# Side-chain edits to a minibinder against a Porphyromonas DUF695 protein

The binder covered a helix, an adjoining loop and a strand on a DUF695 domain-containing protein from Porphyromonas. This surface mixed acidic side chains with aromatic and aliphatic ones. All structures and outcomes were predicted by computer, and none was measured.

Target sequence: MRLTDNWFNGLAESEAGQTAHLHVRDELEEFRATGKYRFVIEIAYPFDGEGIEPSDTDTAQIEAVDELLQTAMERDKMAILAASILEPGRKVWLYVSRTYDPFFDRLEEVLAELPLLPLQFEVVQDSDWSYYQELLDKLQP

Starting binder sequence: QASFERRVAESLEELKELLRENGLEVSEDSFEFSDDRVRVSFAQPNVVVFFQDGEFRVYFWRPPQ

Here is the predicted structure of the unmutated complex.
């Protein structure tokens, strides 16, 4: 199985009518079909302000987190970044992962290189990737 | 040095006590339940709460002292 760097991107509205900028990874069907990526893990950076435009300071912090996550989490296929979401007041990285404890072991490497940030986390067992599918559907007719 | 401190609670009441002992605000709005799973949504930073294998898993991000 080969992981590619092809993405859909676009704007979508939430149920509350607020705009979000979605980047949803394409060509994940072979990985999804294995059934091995049972954990959906969200990492979120909350920021102040209106809409989907963080301050310059928050943008720099988001970019630092993004770069470290890309380096650490993409070095094998334990976890895959399936979507990147910029919504009002939050930047979200959506991972699909084979594991949860080894995922958090690796996340420790990332967070150890950063100051204490007010990150939020969510873990859900969802081998069907239902939320990922909802995001895909928003960007495809 | 920095690490996730990983704890377990065997019931919702134990979970609430654990979170409060760690200085976190807990209300009924902190949790969402469905027929076949528990989804935990926290606005509190640097904590992970989820349900797996019949137990609540709670991870606190602890930066170096």
């Amino acid at each position: 199985m080969r992981l590619t760097d092809n993405w859909f991107n676009g704007l979508a509205e939430s149920e509350a009518g607020q705009t979000a900028h979605l980047h949803v990874r394409d060509e994940l069907e072979e990985f999804r079909a294995t059934g091995k990526y049972r954990f959906v893990i969200e990492i979120a950076y909350p920021f102040d302000g209106e809409g989907i435009e963080p301050s310059d300071t928050d943008t720099a912090q988001i970019e630092a987190v993004d770069e470290l996550l890309q380096t650490a989490m993409e070095r094998d296929k334990m976890a895959i970044l399936a979507a990147s979401i910029l919504e009002p007041g939050r930047k979200v990285w959506l991972y699909v992962s084979r594991t949860y404890d080894p995922f958090f072991d690796r996340l420790e490497e990332v967070l150890a290189e950063l100051p204490l940030l007010p990150l939020q986390f969510e873990v859900v067992q969802d081998s069907d990737w239902s939320y990922y599918q909802e995001l895909l559907d928003k960007l495809q007719p | 040095q920095a690490s996730f401190e990983r704890r377990v609670a065997e019931s919702l009441e134990e979970l609430k006590e654990l979170l409060r002992e760690n200085g976190l605000e807990v209300s009924e709005d902190s949790f969402e339940f469905s027929d076949d799973r528990v989804r935990v949504s926290f606005a509190q930073p640097n904590v992970v709460v989820f349900f797996q294998d019949g137990e609540f898993r709670v991870y606190f991000w602890r930066p170096p002292q």

Below, residues numbered 100 or higher belong to the target, and lower numbers belong to the 65-residue binder unless marked otherwise. Each trial modified the best design so far, called the template, and was compared with it. Edits were carried forward only where stated.

## 1. R6H/A43Q/R57I/P63W

In the first strand, R6 formed salt bridges with D101, D105 and E108 on the target helix. A43 grazed Q120, R57 rested on Y100, and P63 met L116. With these edits, the complex was predicted to be far less stable. W63 reached L116, L117 and P118, but H6 made no salt bridges and N46 lost its hydrogen bonds to the target loop. A short, mostly neutral histidine probably served the acidic helix poorly.

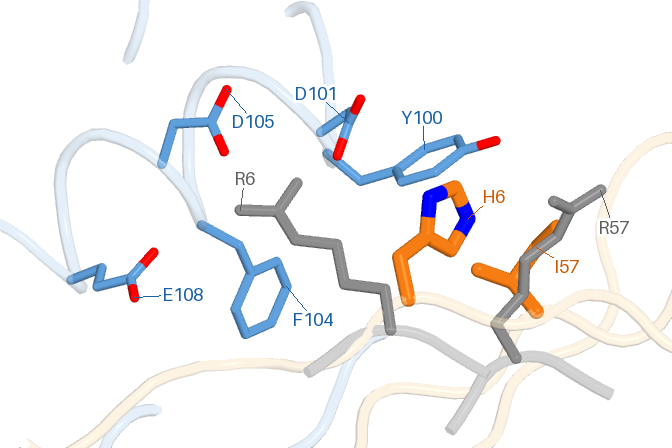
R6H and R57I near target Y100, D101, D105 and E108, with old side chains gray, new ones orange and target residues blue. The close-ups each come from a single predicted structure, whose polar contacts are dashed; only those that persist from model to model count as bonds in the text.

## 2. F4N/A43L/N46V/V48M

F4 lay against F104, L107, E108 and L111, and V48 against F104 and F121. In a binder loop, A43 grazed Q120 and N46 hydrogen-bonded to the backbone of L117 and L119. Predicted binding worsened greatly, and the variant could not be placed reliably. Putting a small polar amide among hydrophobic target residues was one plausible cause.

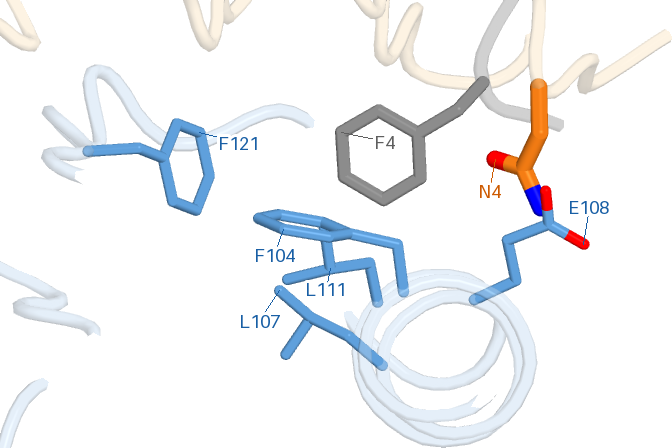
F4N laid onto the template's pose, beside target F104, L107, E108, L111 and F121.

## 3. S30N/Q52D/R57I/W61Y

S30 had no stable contact. Q52 touched target F39 and Y100 and hydrogen-bonded to Q125, R57 rested on Y100, and W61 covered E108 and L111. With these edits, the modelled association seemed to deteriorate. D52 gained a salt bridge to target R38 and Y61 reached F121, but R6 lost its bridges to D105 and E108. That loss may have outweighed the gains.

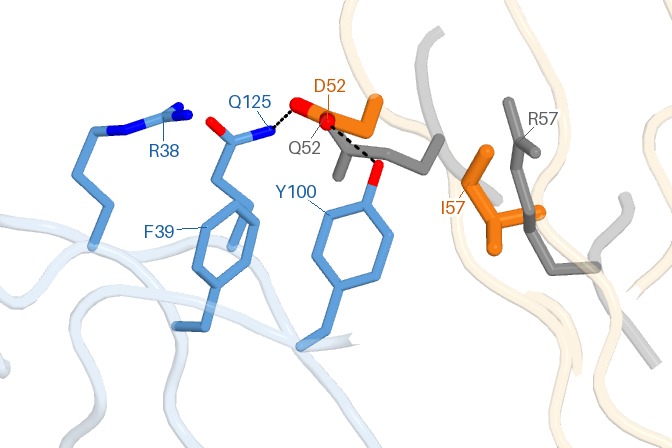
Q52D and R57I beside target R38, F39, Y100 and Q125.

## 4. R6K/A43E/F50L

R6 paired with the acidic helix, A43 lay near Q120, and F50, in the fourth strand, contacted Y100 and V123. What the edits produced was much weaker predicted binding, without a dependable structure of the complex. Lysine kept the charge but lacked arginine's broad hydrogen-bonding group, while leucine gave up an aromatic face. Either could have mattered, as could the added acid.

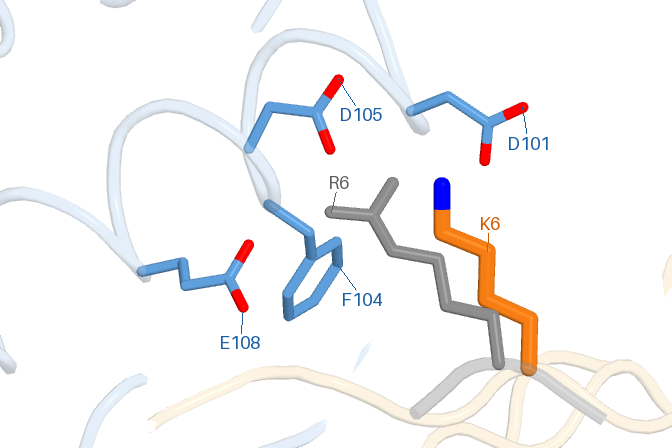
R6K beside target D101, F104, D105 and E108.

## 5. R39H/F50Y/D53S

Binder R39 formed a salt bridge with E122 and lay on V124 in the target strand. F50 contacted Y100 and V123, and D53 brushed Y100. Once the binder acquired these edits, the complex was expected to be much less stable. Its arrangement was uncertain, so a lost charge pair and a poorly accommodated tyrosine hydroxyl remained only possible explanations.

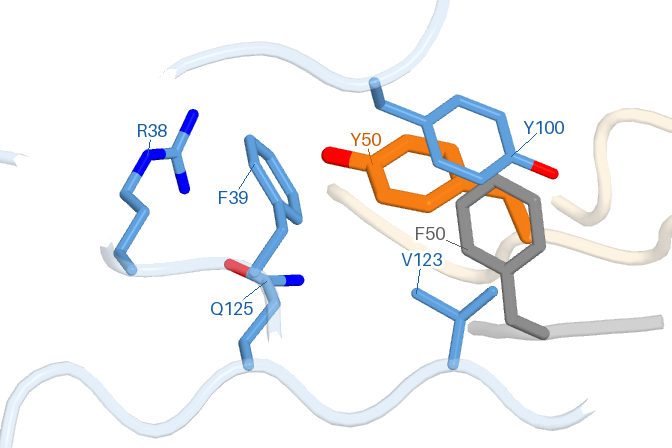
F50Y among target R38, F39, Y100, V123 and Q125.

## 6. V40R/N46T/Y59K

V40 made no lasting contact, N46 held the target loop's backbone, and Y59, in the fifth strand, hydrogen-bonded to D101 while leaning on F104. Computed binding worsened sharply, and no trustworthy placement emerged. Lysine probably could not replace a ring against F104, and branched threonine may have distorted the binder loop.

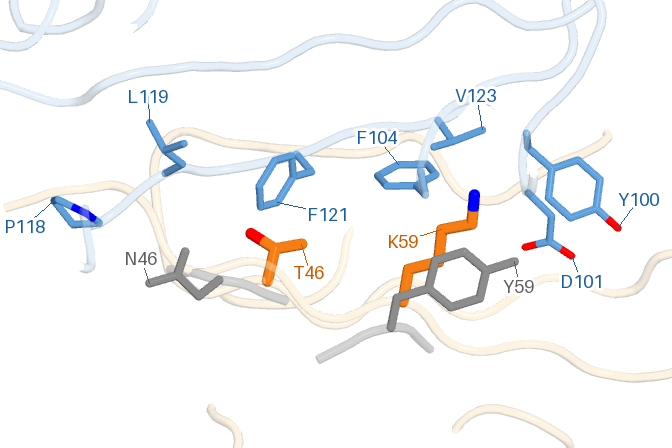
Y59K and N46T laid onto the template's pose, near target D101, F104, P118 and L119.

## 7. Q52D/W61Y/P64V

Q52 contacted target F39, Y100 and Q125, W61 covered E108 and L111, and P64 had no steady partner. With these edits, the modelled association seemed to improve, and the variant became the template.

D52 added a hydrogen bond to Y100. Y61 settled among L111, L116, L117, L119 and F121 and hydrogen-bonded to the L117 backbone. Tyrosine plausibly suited this hydrophobic patch edged by polar backbone groups. However, Q52D and W61Y had also appeared in trial 3, so the difference lay in adding P64V, omitting S30N/R57I, or both.

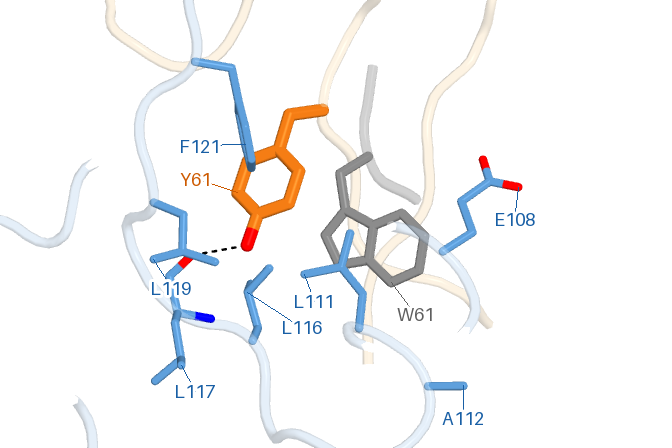
W61Y beside target L111, L116, L117, L119 and F121.

## 8. R6L/R37K/R57Y/Y59F

R6 bridged to the helix acids, R37 skimmed Q125, and R57 and Y59 hydrogen-bonded to Y100 and D101, respectively. The edits produced far weaker predicted binding and left the binder's position unresolved. Neither leucine nor phenylalanine has a hydrogen-bonding side chain, so D101 was probably deprived of its polar partners.

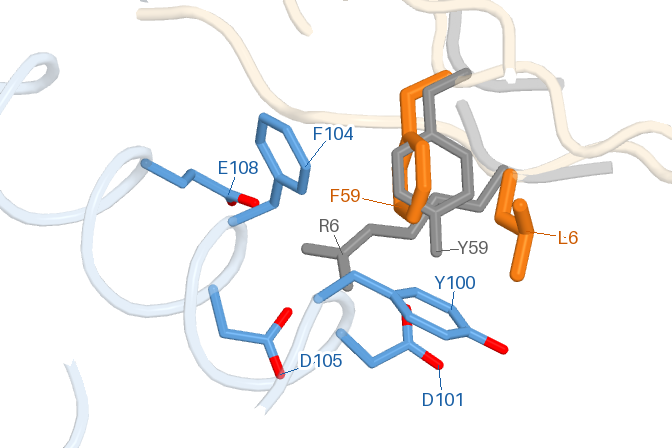
Y59F and R6L near target Y100, D101, F104, D105 and E108.

## 9. A2K/E17R/V38I

A2 touched L111, whereas binder E17, in a helix, and V38, in a strand, made no persistent target contact. Given these edits, the complex was predicted to be much less stable. K2 lay against E108, Q1 lost its backbone hydrogen bond to L114, and Y61 left L116. These shifts hardly explained so large a decline, and the other edits may have acted through the binder's fold.

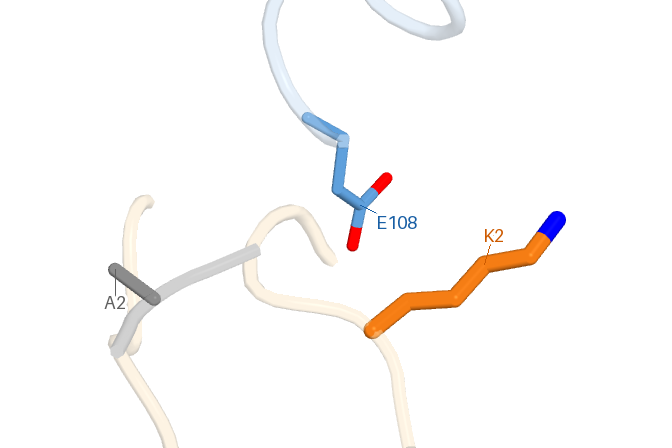
A2K beside target E108, with the template laid onto the new pose.

## 10. R37H/D52G/Y59I

R37 skimmed Q125, D52 hydrogen-bonded to Y100 and Q125, and Y59 engaged D101 and F104. Predicted binding with these edits worsened. H37 reached V124 and I59 lay on Y100 and F104, but G52 only brushed Q125, and both F4 and R6 lost polar links to E108. The new packing apparently did not repay the missing polar interactions.

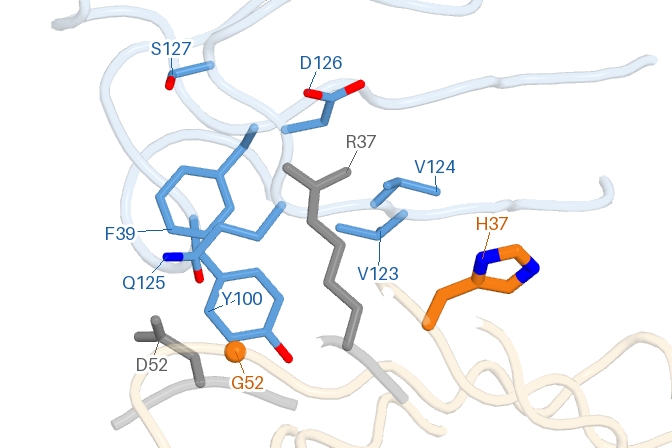
D52G and R37H near target F39, Y100, V124 and Q125.

## 11. R6Y/P45V/Y59L

R6 paired with the helix acids, P45 touched Q120, and Y59 engaged D101 and F104. With these edits, the computed association seemed to deteriorate severely. Y6 hydrogen-bonded to D105, V45 met P118, and L59 contacted Y100 and F104. As in trial 8, removing both the charge at position 6 and the hydroxyl at 59 probably left the acidic patch poorly matched.

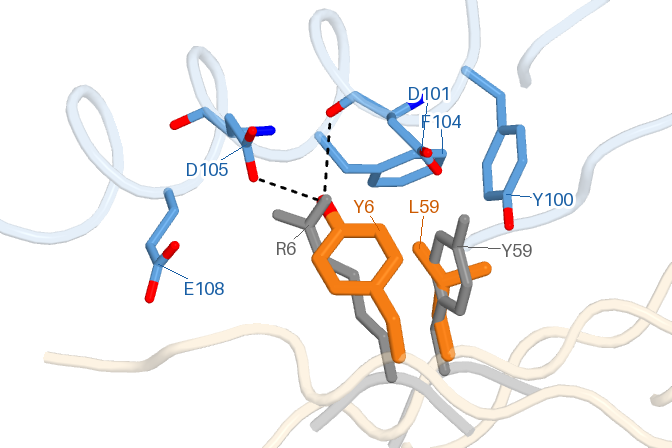
R6Y and Y59L beside target Y100, D101, F104, D105 and E108.

## 12. Q1L/F4L/D52V/R57Y

Q1 contacted A112 and L114, while F4 filled the space among F104, L107, E108, L111 and F121. D52 and R57 both hydrogen-bonded to Y100. What resulted was weaker predicted binding. L1 kept the backbone bond to L114 and Y57 the bond to Y100, but L4 reached only F104 and E108, and V52 made no hydrogen bonds. Leucine may have been too small for its site.

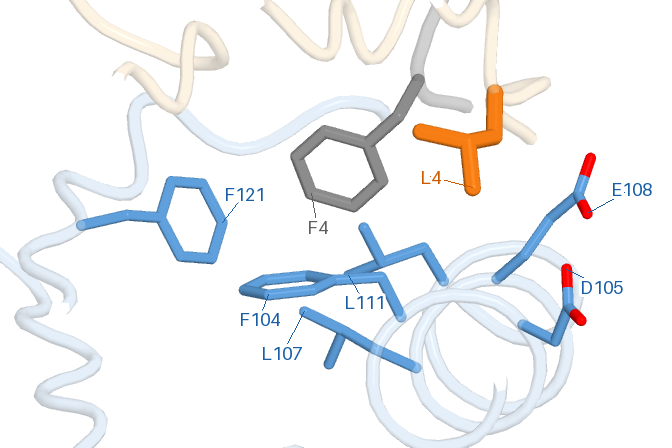
F4L among target F104, L107, E108, L111 and F121.

## 13. Q1V/A2F/R37L

Q1 shared a backbone hydrogen bond with L114, A2 touched L111, and R37 skimmed Q125. With the binder so edited, the complex was expected to be far less stable. V1 lost the backbone bond and L37 found no partner. F2 covered L111 and L116, but F4 and Y61 both lost L111, suggesting that the bulky ring displaced existing contacts.

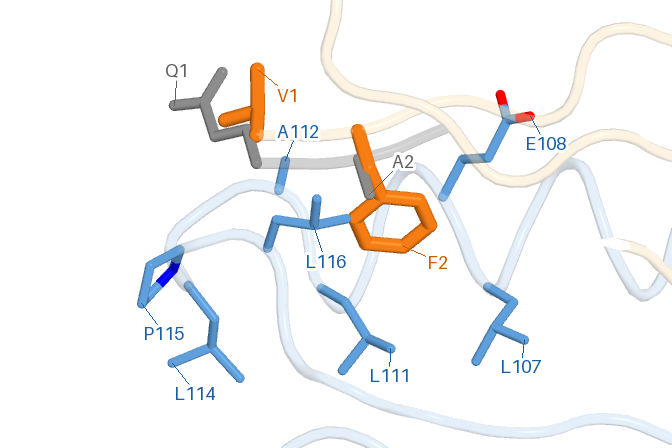
A2F and Q1V near target L111, A112, L114 and L116.

## 14. R39W/D52E/Y61I

Binder R39 only brushed E122 in this template, D52 hydrogen-bonded to Y100 and Q125, and Y61 sat in the leucine-rich patch. Modelled binding worsened. W39 engaged E122 and V124, and E52 exchanged its hydrogen bonds for a salt bridge to target R38. I61 retained only L111 and F121, probably because it lacked the length and hydroxyl to engage the target loop.

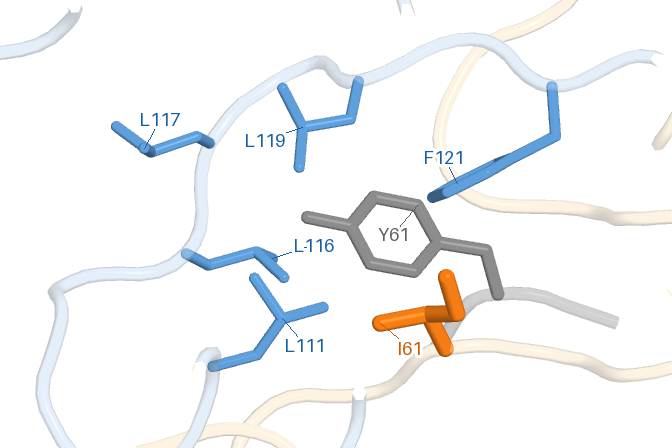
Y61I beside target L111, L116, L117, L119 and F121.

## 15. R39M/D52N/R57G/Y61H

Binder R39 brushed E122, D52 and R57 held Y100, and Y61 spanned the patch from L111 to F121. With these edits, the predicted association seemed to deteriorate greatly. M39 met V124, but N52 made no hydrogen bonds, G57 lost contact, and H61 kept only L111 and L116. A looser hold around Y100 likely contributed, and glycine may also have destabilized its strand.

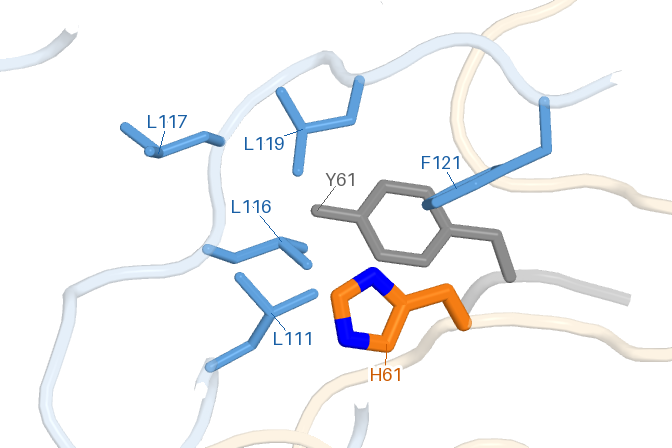
Y61H beside target L111, L116, L117, L119 and F121.

## 16. A2K/S3K/R37Q/S41T

In the first strand, A2 touched L111 and S3 touched E108. R37 skimmed Q125, and S41 had no stable contact. What these edits produced was tighter predicted binding, and all were kept.

K2 hydrogen-bonded to the backbone of L111 and L114 and lay on L116, while K3 formed a salt bridge with E108. Q37 and T41 made only marginal contact, although A43 and N46 gained hydrogen bonds to Q120 and L117. Positive charge plausibly suited both the acid and the exposed carbonyls at the helix end. Since A2K had accompanied a large decline in trial 9, any benefit from it apparently depended on the accompanying edits.

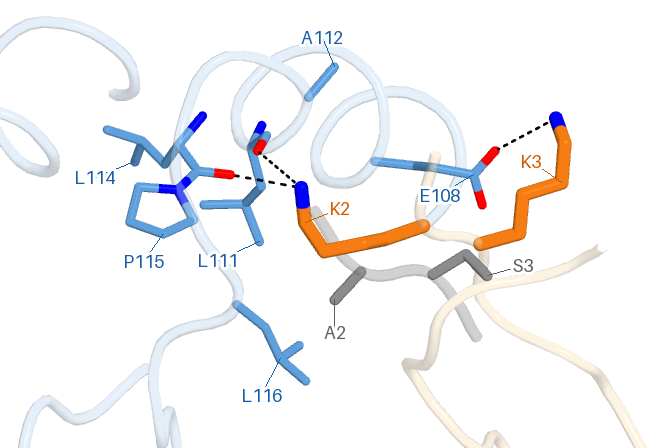
A2K and S3K near target E108, L111, L114 and L116.

## Final design

The best design came from trial 16 and carried A2K/S3K/R37Q/S41T/Q52D/W61Y/P64V. It was predicted to bind far better than the starting binder, with a confidently modelled interface.

Final binder sequence: QKKFERRVAESLEELKELLRENGLEVSEDSFEFSDDQVRVTFAQPNVVVFFDDGEFRVYFYRPVQ

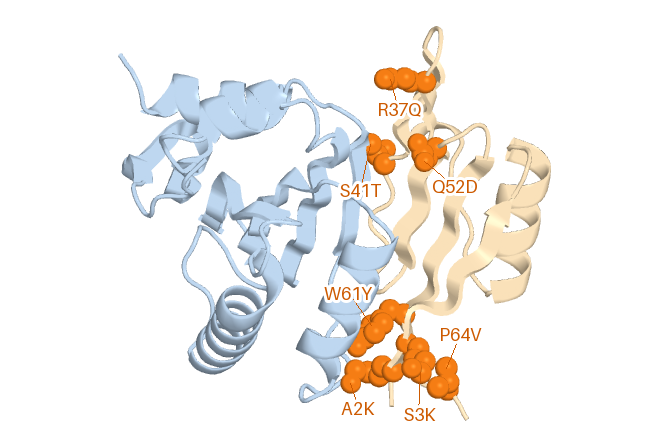
The whole final complex, with the target pale blue, the binder pale orange and side chains that differ from the start as orange spheres.

## What the predictions favored

The predictions favored an aromatic core bordered by charge pairs and hydrogen bonds. Binder F4 and V48 covered F104 and F121, F50 covered Y100 and V123, and Y61 covered L111 and L116. The acidic helix was best matched by arginine at 6, tyrosine at 59 and, within the last set of edits, lysines at 2 and 3. At the margins, N46 held the target loop's backbone, D52 hydrogen-bonded to Y100, and binder R39 paired with E122.

Every variant that replaced R6 fared far worse, even with lysine. The predictions also disfavored sets that replaced binder F4, R39, N46, F50, R57 or Y59, put a bulky ring at 2, or moved away from D52 or Y61. No edit was tested alone, so these preferences remained inferences from combinations.